The target is a gpL-like phage tail sheath protein from Micrococcaceae.

Target sequence: MTEPGGFEQDGAALVDALNLTVLAVHGVSELFPPRSVAHSAADQLAAAIRGDEAPKLRTVLIEEYDGGVKVTARIGVEVAAKTPEVVTAVASAIRTFMASEIDEKVHCVASVQAVSIQ

Starting minibinder sequence: GEKINLPHEFEEYEEEKGRPFSFGPFPNKSKKEVEKIAEIILNGSEKYIAEIRYDKKNDAYDLYIYKKIQ

The predicted pose of the binder on its target:
């Protein structure tokens, strides 16, 4: 039986796949850092001290809470797109992805923030 | 292309919650300037409408984007 540190690798792989899912939505031009990470050269240093992997800057953020998960994506939207429709499509893609990768009964809140039009 | 930075970000929760997108406040912008930002955000969408409200507390305009009711 082989269990090569699965929680850490599963989490990173999940985030990588979700980043690609968000970037694949038509009208998304880029990911921006989560607001909590953008404050956080100190947090990158703290993670290194703990021996944790440094957080990616341009990534979704997944947070667990009682009753579910919250996924936050801060996106740039193409100027040719319709921003409210892009934001809604990203939220739907996140929820669909999370339902397929975790239990459908786990509540997923998608928080999608358009921060730039480009 | 020139980037337009949006000064306020609001969470879009699940569509069932029905929350509008909210952008602002836009300090130091006229109502007409915020109207142009709204046109760029909507970019001809027939599914959403914009409302601009003056916020006395911040002396600035807010922009709200609502999904149209059928």
């Amino acid at each position: 039986m082989t269990e090569p540190g699965g929680f850490e690798q599963d989490g990173a792989a999940l985030v990588d796949a979700l980043n690609l899912t968000v970037l694949a939505v038509h009208g998304v031009s880029e990911l921006f850092p989560p607001r909590s990470v953008a404050h956080s050269a100190a947090d990158q240093l703290a993670a290194a001290i703990r021996g944790d992997e440094a957080p990616k800057l341009r990534t979704v953020l997944i947070e667990e809470y009682d009753g579910g998960v919250k996924v936050t994506a801060r996106i740039g939207v193409e100027v040719a797109a319709k921003t409210p429709e892009v934001v809604t499509a990203v939220a739907s893609a996140i929820r669909t992805f999370m339902a397929s990768e975790i239990d459908e009964k786990v509540h997923c809140v998608a928080s999608v923030q358009a921060v730039s039009i480009q | 292309g020139e980037k337009i930075n949006l000064p306020h970000e609001f969470e879009e929760y699940e569509e069932e919650k029905g929350r509008p997108f909210s952008f602002g406040p836009f300090p130091n912008k006229s109502k007409k300037e915020v109207e142009k930002i709204a046109e760029i955000i909507l970019n001809g969408s027939e599914k959403y409408i914009a409302e601009i409200r003056y916020d006395k507390k911040n002396d600035a305009y807010d922009l709200y984007i609502y999904k149209k009711i059928q």

All structures and binding outcomes here are computed, not measured.

## Trial 1: Tyr48 to Phe

Next to the starting design, the Tyr48 to Phe variant is predicted to bind about equally well. Either ring, on the binder's second strand, rests against target Pro84 and Glu85. Phe lacks the hydroxyl that hydrogen-bonds to target Thr88, so that bond appears dispensable. The starting design remains the incumbent, the best so far and the basis for the next change.

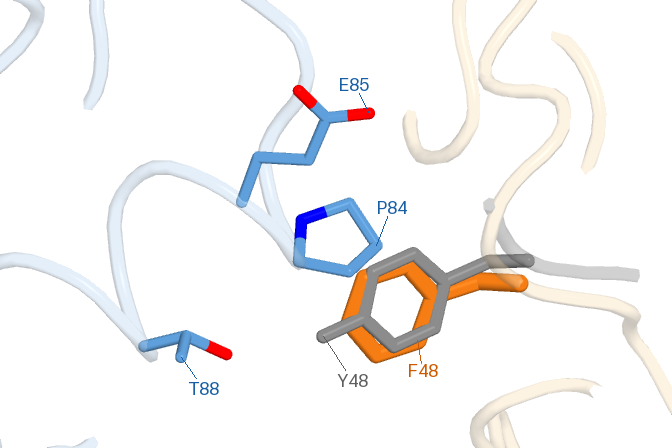
Tyr48 to Phe beside target Pro84, Glu85 and Thr88, with the old side chain gray, the new one orange and target residues blue. In every panel, a dashed line is a polar contact in that particular model; the text counts only contacts that most of the models share.

## Trial 2: Ile41 to Pro

If the binder takes on Ile41 to Pro, its binding is expected to be severely impaired. In the binder's helix, Ile41 contacts target Thr83 and Pro84 and shares a backbone hydrogen bond with Thr83. The variant cannot be placed reliably on the target. Proline may distort the helix that presents this bond.

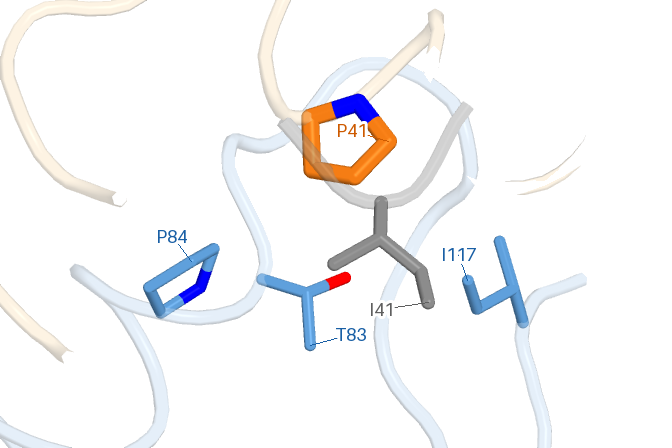
Ile41 to Pro, overlaid on the earlier pose, with target Thr83, Pro84 and Ile117.

## Trial 3: Glu9 to Ser

Bearing Glu9 to Ser, the binder is predicted to bind more strongly. Glu9, in a loop, forms salt bridges with target Arg35 and Arg74 and lies against Arg35, Gln113 and Val115. Ser9 makes no lasting contact, and binder Glu12 also leaves target Val87. These losses do not explain the gain. Ser9 is carried forward in the new incumbent.

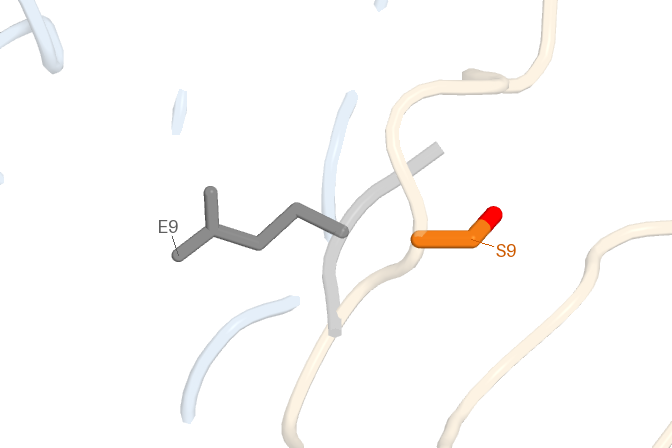
Glu9 to Ser, with the old binder overlaid on the new pose and no target residue near enough to draw.

## Trial 4: Ile41 to Phe

Compared with the incumbent, the Ile41 to Phe variant has far weaker predicted binding. Phe keeps the backbone bond and the packing at target Thr83 and Pro84, and also reaches Ile117. Binder Phe10, Glu12 and Tyr13 gain contacts, while binder Phe21 loses target Val87. The bulkier ring may shift how the binder sits.

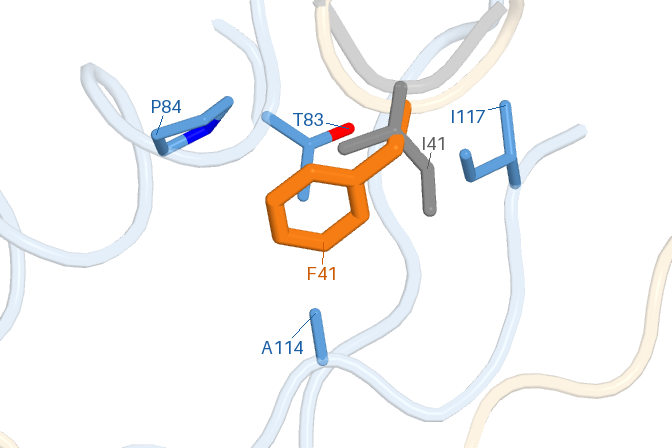
Ile41 to Phe with target Thr83, Pro84, Ala114 and Ile117.

## Trial 5: Lys3 to Leu and Ile65 to Val

If the binder adopts Lys3 to Leu and Ile65 to Val, its binding is expected to weaken. Loop residue Lys3 lies against target Gln118, whereas Leu only grazes Ser116 and Ile117. On the binder's third strand, the smaller Val65 retains Ile65's contact with target Pro84. Either change could be responsible.

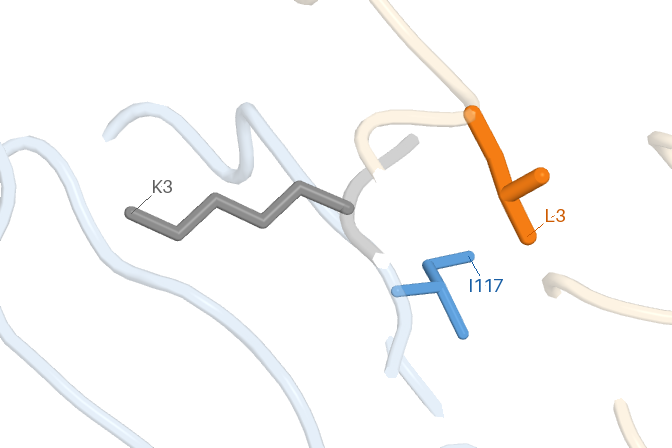
Lys3 to Leu near target Ile117, with the old binder overlaid on the new pose.

## Trial 6: Phe10 to Lys

With Phe10 to Lys, the binder is predicted to bind far less strongly. Phe10 only brushes target Arg35, yet the variant has no dependable bound position. So slight a contact does not explain the loss, though the ring may help shape the binder's loop.

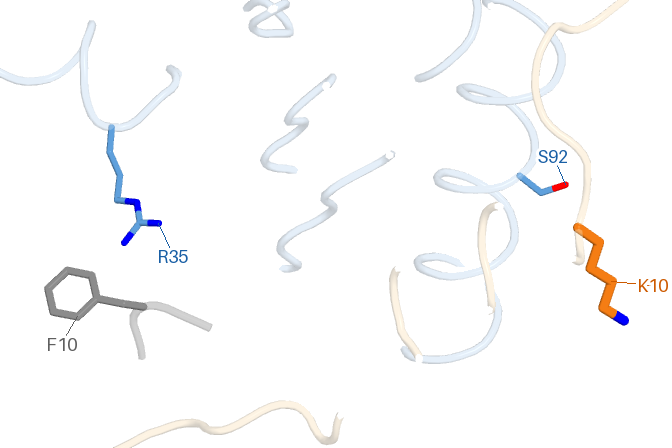
Phe10 to Lys, overlaid on the earlier pose, with target Arg35 and Ser92.

## Trial 7: Arg19 to Lys and Phe21 to Ile

Next to the incumbent, the variant with Arg19 to Lys and Phe21 to Ile is predicted to bind better. Loop position 19 makes no persistent target contact with either side chain. On the first strand, Ile21 covers target Pro84 and Val87 as Phe did, while target Ala114 trades binder Leu6 for Phe23. A branched aliphatic side chain may fit this nonpolar patch better, but this trial alone cannot separate the changes. Both are carried forward.

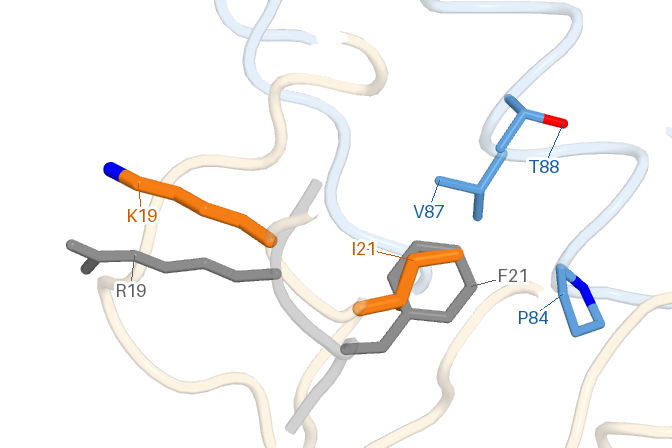
Phe21 to Ile and Arg19 to Lys, with target Pro84, Val87 and Thr88.

## Trial 8: Ile21 to Phe and Ile41 to Phe

If the binder takes on Ile21 to Phe and Ile41 to Phe, its modelled binding falls sharply. Phe21 still meets target Pro84 and Val87. Phe41 keeps the backbone bond to target Thr83 but exchanges Pro84 for Ile117, and contacts rearrange along binder residues 11 to 14. The rings may be too bulky for the surface around target Pro84.

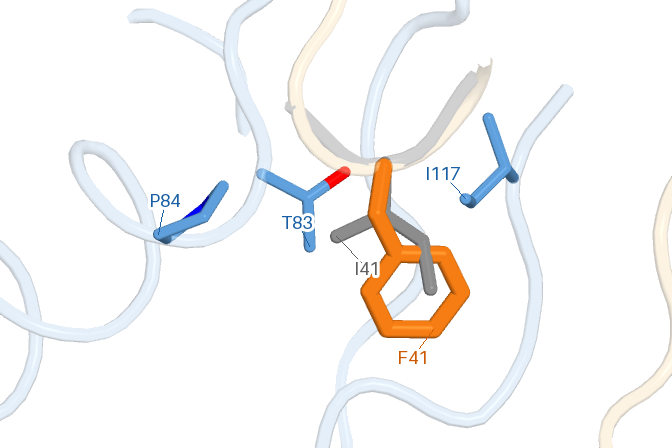
Ile41 to Phe with target Thr83, Pro84 and Ile117.

## Trial 9: Ile41 to Phe

Bearing Ile41 to Phe alone, the binder is predicted to bind far more weakly. Ile41's hold on target Thr83 and Pro84 gives way to an uncertain placement of the whole binder. Phe41 is thus poorly tolerated whether position 21 is Phe or Ile.

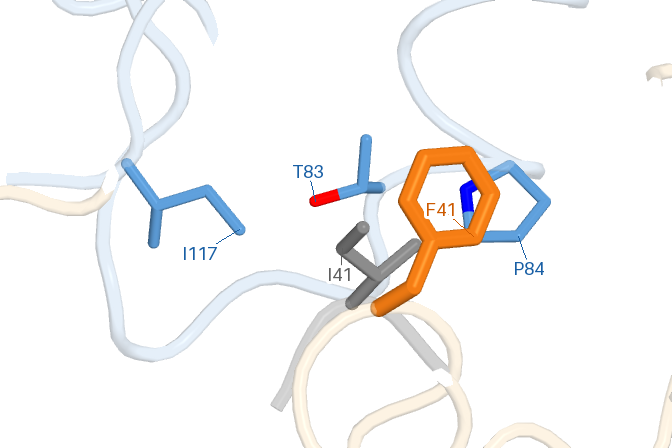
Ile41 to Phe beside target Thr83, Pro84 and Ile117.

## Trial 10: Ile21 to Phe

Against the incumbent, the Ile21 to Phe variant is predicted to bind worse. Contact with target Pro84 and Val87 persists, but binder Tyr13 loses target Ala91 as binder Leu6 regains Ala114. Because Lys19 stays in place, this reversal isolates a benefit of Ile21, plausibly its more compact shape.

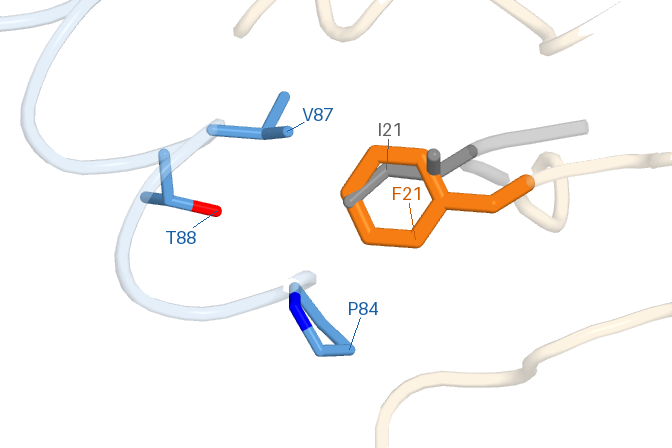
Ile21 to Phe with target Pro84, Val87 and Thr88.

## Trial 11: Glu12 to Ala and Ile69 to Leu

If the binder acquires Glu12 to Ala and Ile69 to Leu, its binding is expected to suffer. Loop position 12 swaps a salt bridge with target Lys70 for packing against Val87. Binder Tyr13, Glu14 and Glu15 lose target Ala91, Val109 and Arg95 respectively, suggesting a displaced loop. Neither Ile nor Leu at position 69, near the binder's end, steadily touches the target.

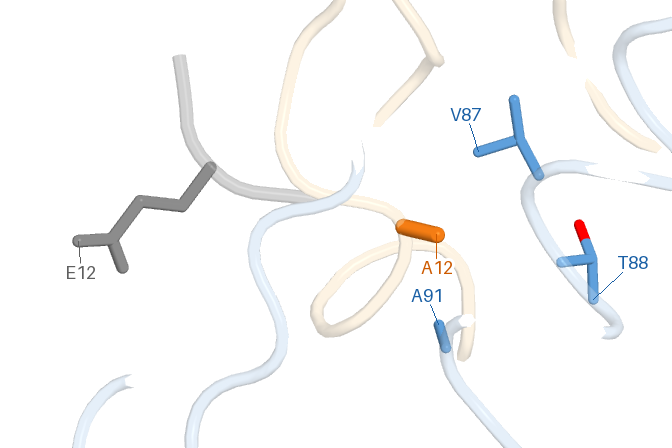
Glu12 to Ala near target Val87, Thr88 and Ala91, with the old binder overlaid on the new pose.

## Trial 12: Ile41 to Phe and Asn58 to Tyr

Carrying Ile41 to Phe and Asn58 to Tyr, the binder has much lower predicted affinity. In the incumbent, Ile41 meets target Thr83 and Pro84, while loop residue Asn58 has no stable contact. The variant finds no convincing pose. Phe41 is enough to do this alone, so the effect of Tyr58 is unknown.

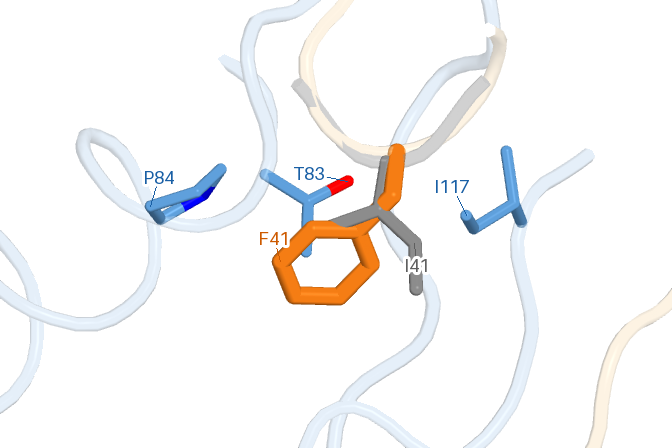
Ile41 to Phe near target Thr83, Pro84 and Ile117.

## Trial 13: Glu12 to Ala

Next to the incumbent, the Glu12 to Ala variant is predicted to bind far worse. Ala gives up the salt bridge to target Lys70 and only skims Val112, and the neighboring loop residues lose the same contacts as in trial 11. Glu12 may help position this loop. The contacts do not explain why the loss is milder alongside Leu69.

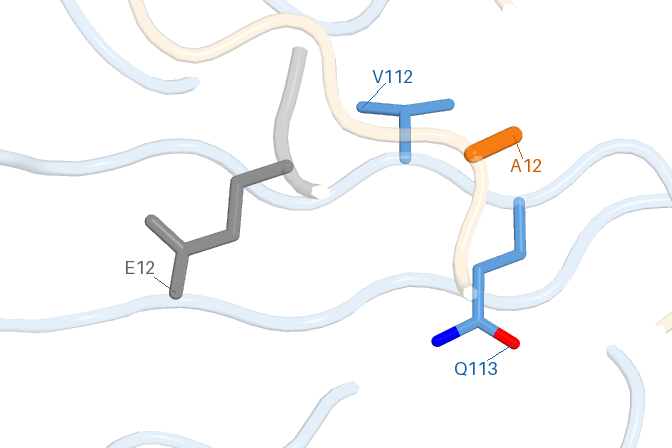
Glu12 to Ala near target Val112 and Gln113, with the old binder overlaid on the new pose.

## Trial 14: Tyr13 to Glu

If the binder takes on Tyr13 to Glu, its binding is expected to be roughly preserved. Tyr13 reaches from the loop across target Val87, Thr88 and Ala91, while Glu scarcely meets Ala110. The salt bridges of binder Glu12 and Glu15 also disappear, and binder Leu6 regains target Ala114. Neither the ring nor those bridges seem essential in this variant. The incumbent keeps Tyr13.

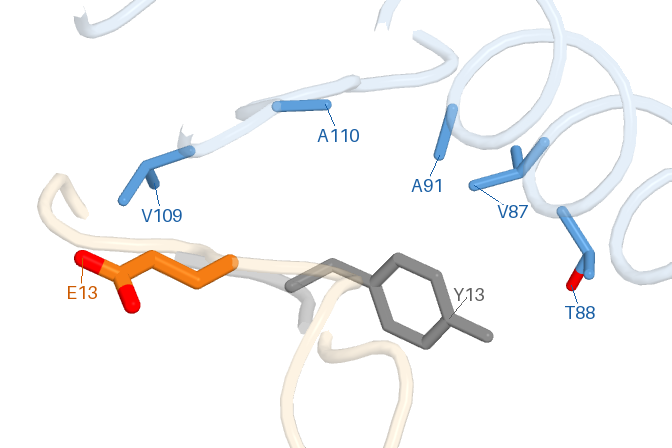
Tyr13 to Glu with target Val87, Thr88, Ala91, Val109 and Ala110.

## Trial 15: Glu15 to Lys

Bearing Glu15 to Lys, the binder is predicted to bind far less strongly. Loop residue Glu15 forms a salt bridge with target Arg95, and the variant has no well-defined pose. Since trial 14 loses that bridge with little effect, repulsion from the new positive charge or a disturbed loop is the likelier cause.

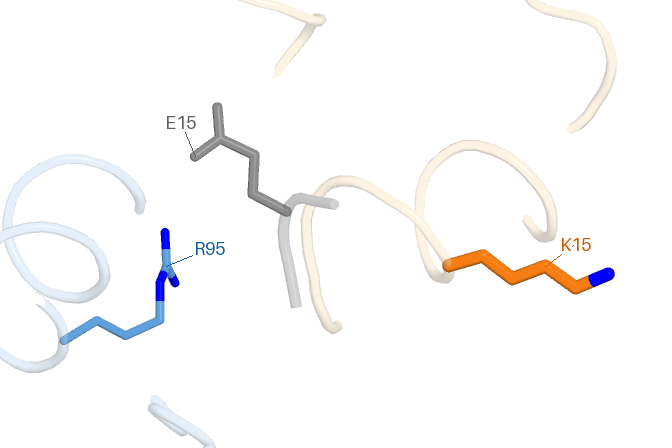
Glu15 to Lys, overlaid on the earlier pose, with target Arg95.

## Trial 16: Glu14 to Leu

Compared with the incumbent, the Glu14 to Leu variant has far poorer computed binding. Glu14 lies against target Val109. Leu might seem a natural partner for valine, yet no reliable complex emerges. That contact does not explain the result, though the loop may need a polar or acidic residue here.

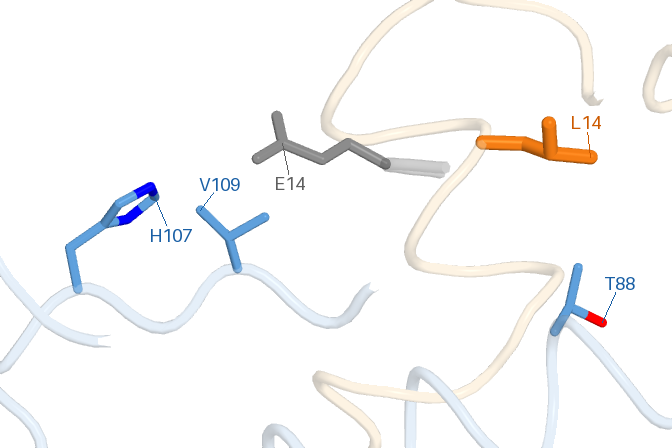
Glu14 to Leu, overlaid on the earlier pose, with target Thr88, His107 and Val109.

## Trial 17: Asn43 to Trp

If the binder adopts Asn43 to Trp, its binding is expected to be greatly impaired. Just past the binder's helix, Asn43 hydrogen-bonds to the backbone of target Val79, Ala80 and Ala81 and rests against Lys82. The variant's placement is uncertain. The large indole probably cannot reproduce the small amide's bonds or its fit against this target loop.

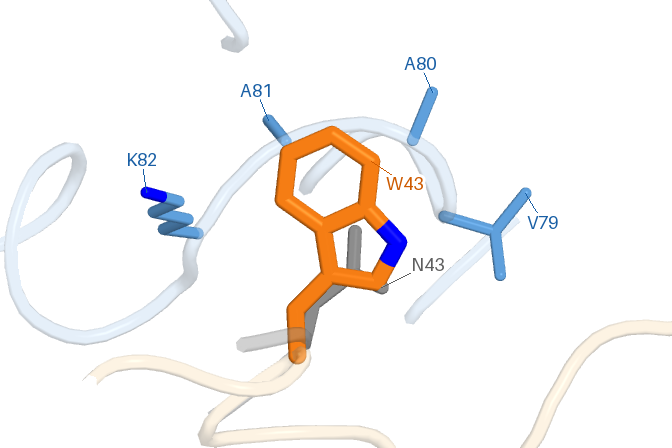
Asn43 to Trp with target Val79, Ala80, Ala81 and Lys82.

## The final design and what the predictions favor

The best design is the incumbent from trial 7, carrying Glu9 to Ser, Arg19 to Lys and Phe21 to Ile. It is predicted to bind far better than the start, with a confidently modelled interface.

Final sequence: GEKINLPHSFEEYEEEKGKPISFGPFPNKSKKEVEKIAEIILNGSEKYIAEIRYDKKNDAYDLYIYKKIQ

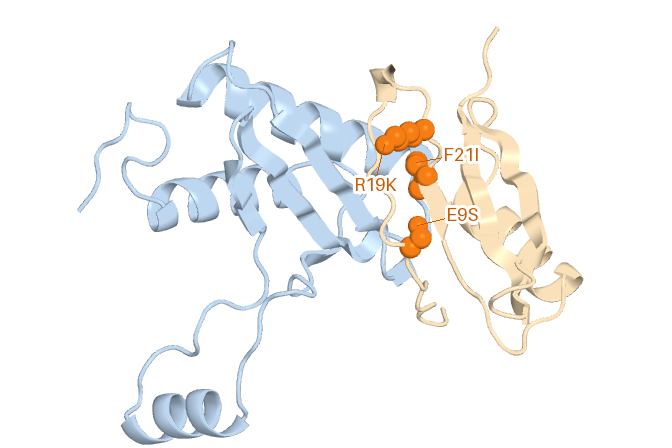
The final complex, with the target pale blue, the binder pale orange and side chains that differ from the start as orange spheres.

The predictions favor compact, branched hydrophobic side chains around target Thr83, Pro84 and Val87, with Ile at binder positions 21 and 41. Nearby, binder position 48 accepts Tyr or Phe. Asn43 supplies a small amide for the target backbone from Val79 to Ala81. Binder Ile4 and Leu6 make backbone hydrogen bonds with target Ile117 and Val115, although no trial changes either.

In the binder's long loop, the predictions favor Ser over Glu at 9, Phe at 10, and Glu at 12, 14 and 15, facing target Lys70, Val109 and Arg95 respectively. Position 13 tolerates Tyr or Glu. They argue against Phe at 21, Phe or Pro at 41, Trp at 43, Lys at 10 or 15, and nonpolar replacements such as Ala at 12 or Leu at 14.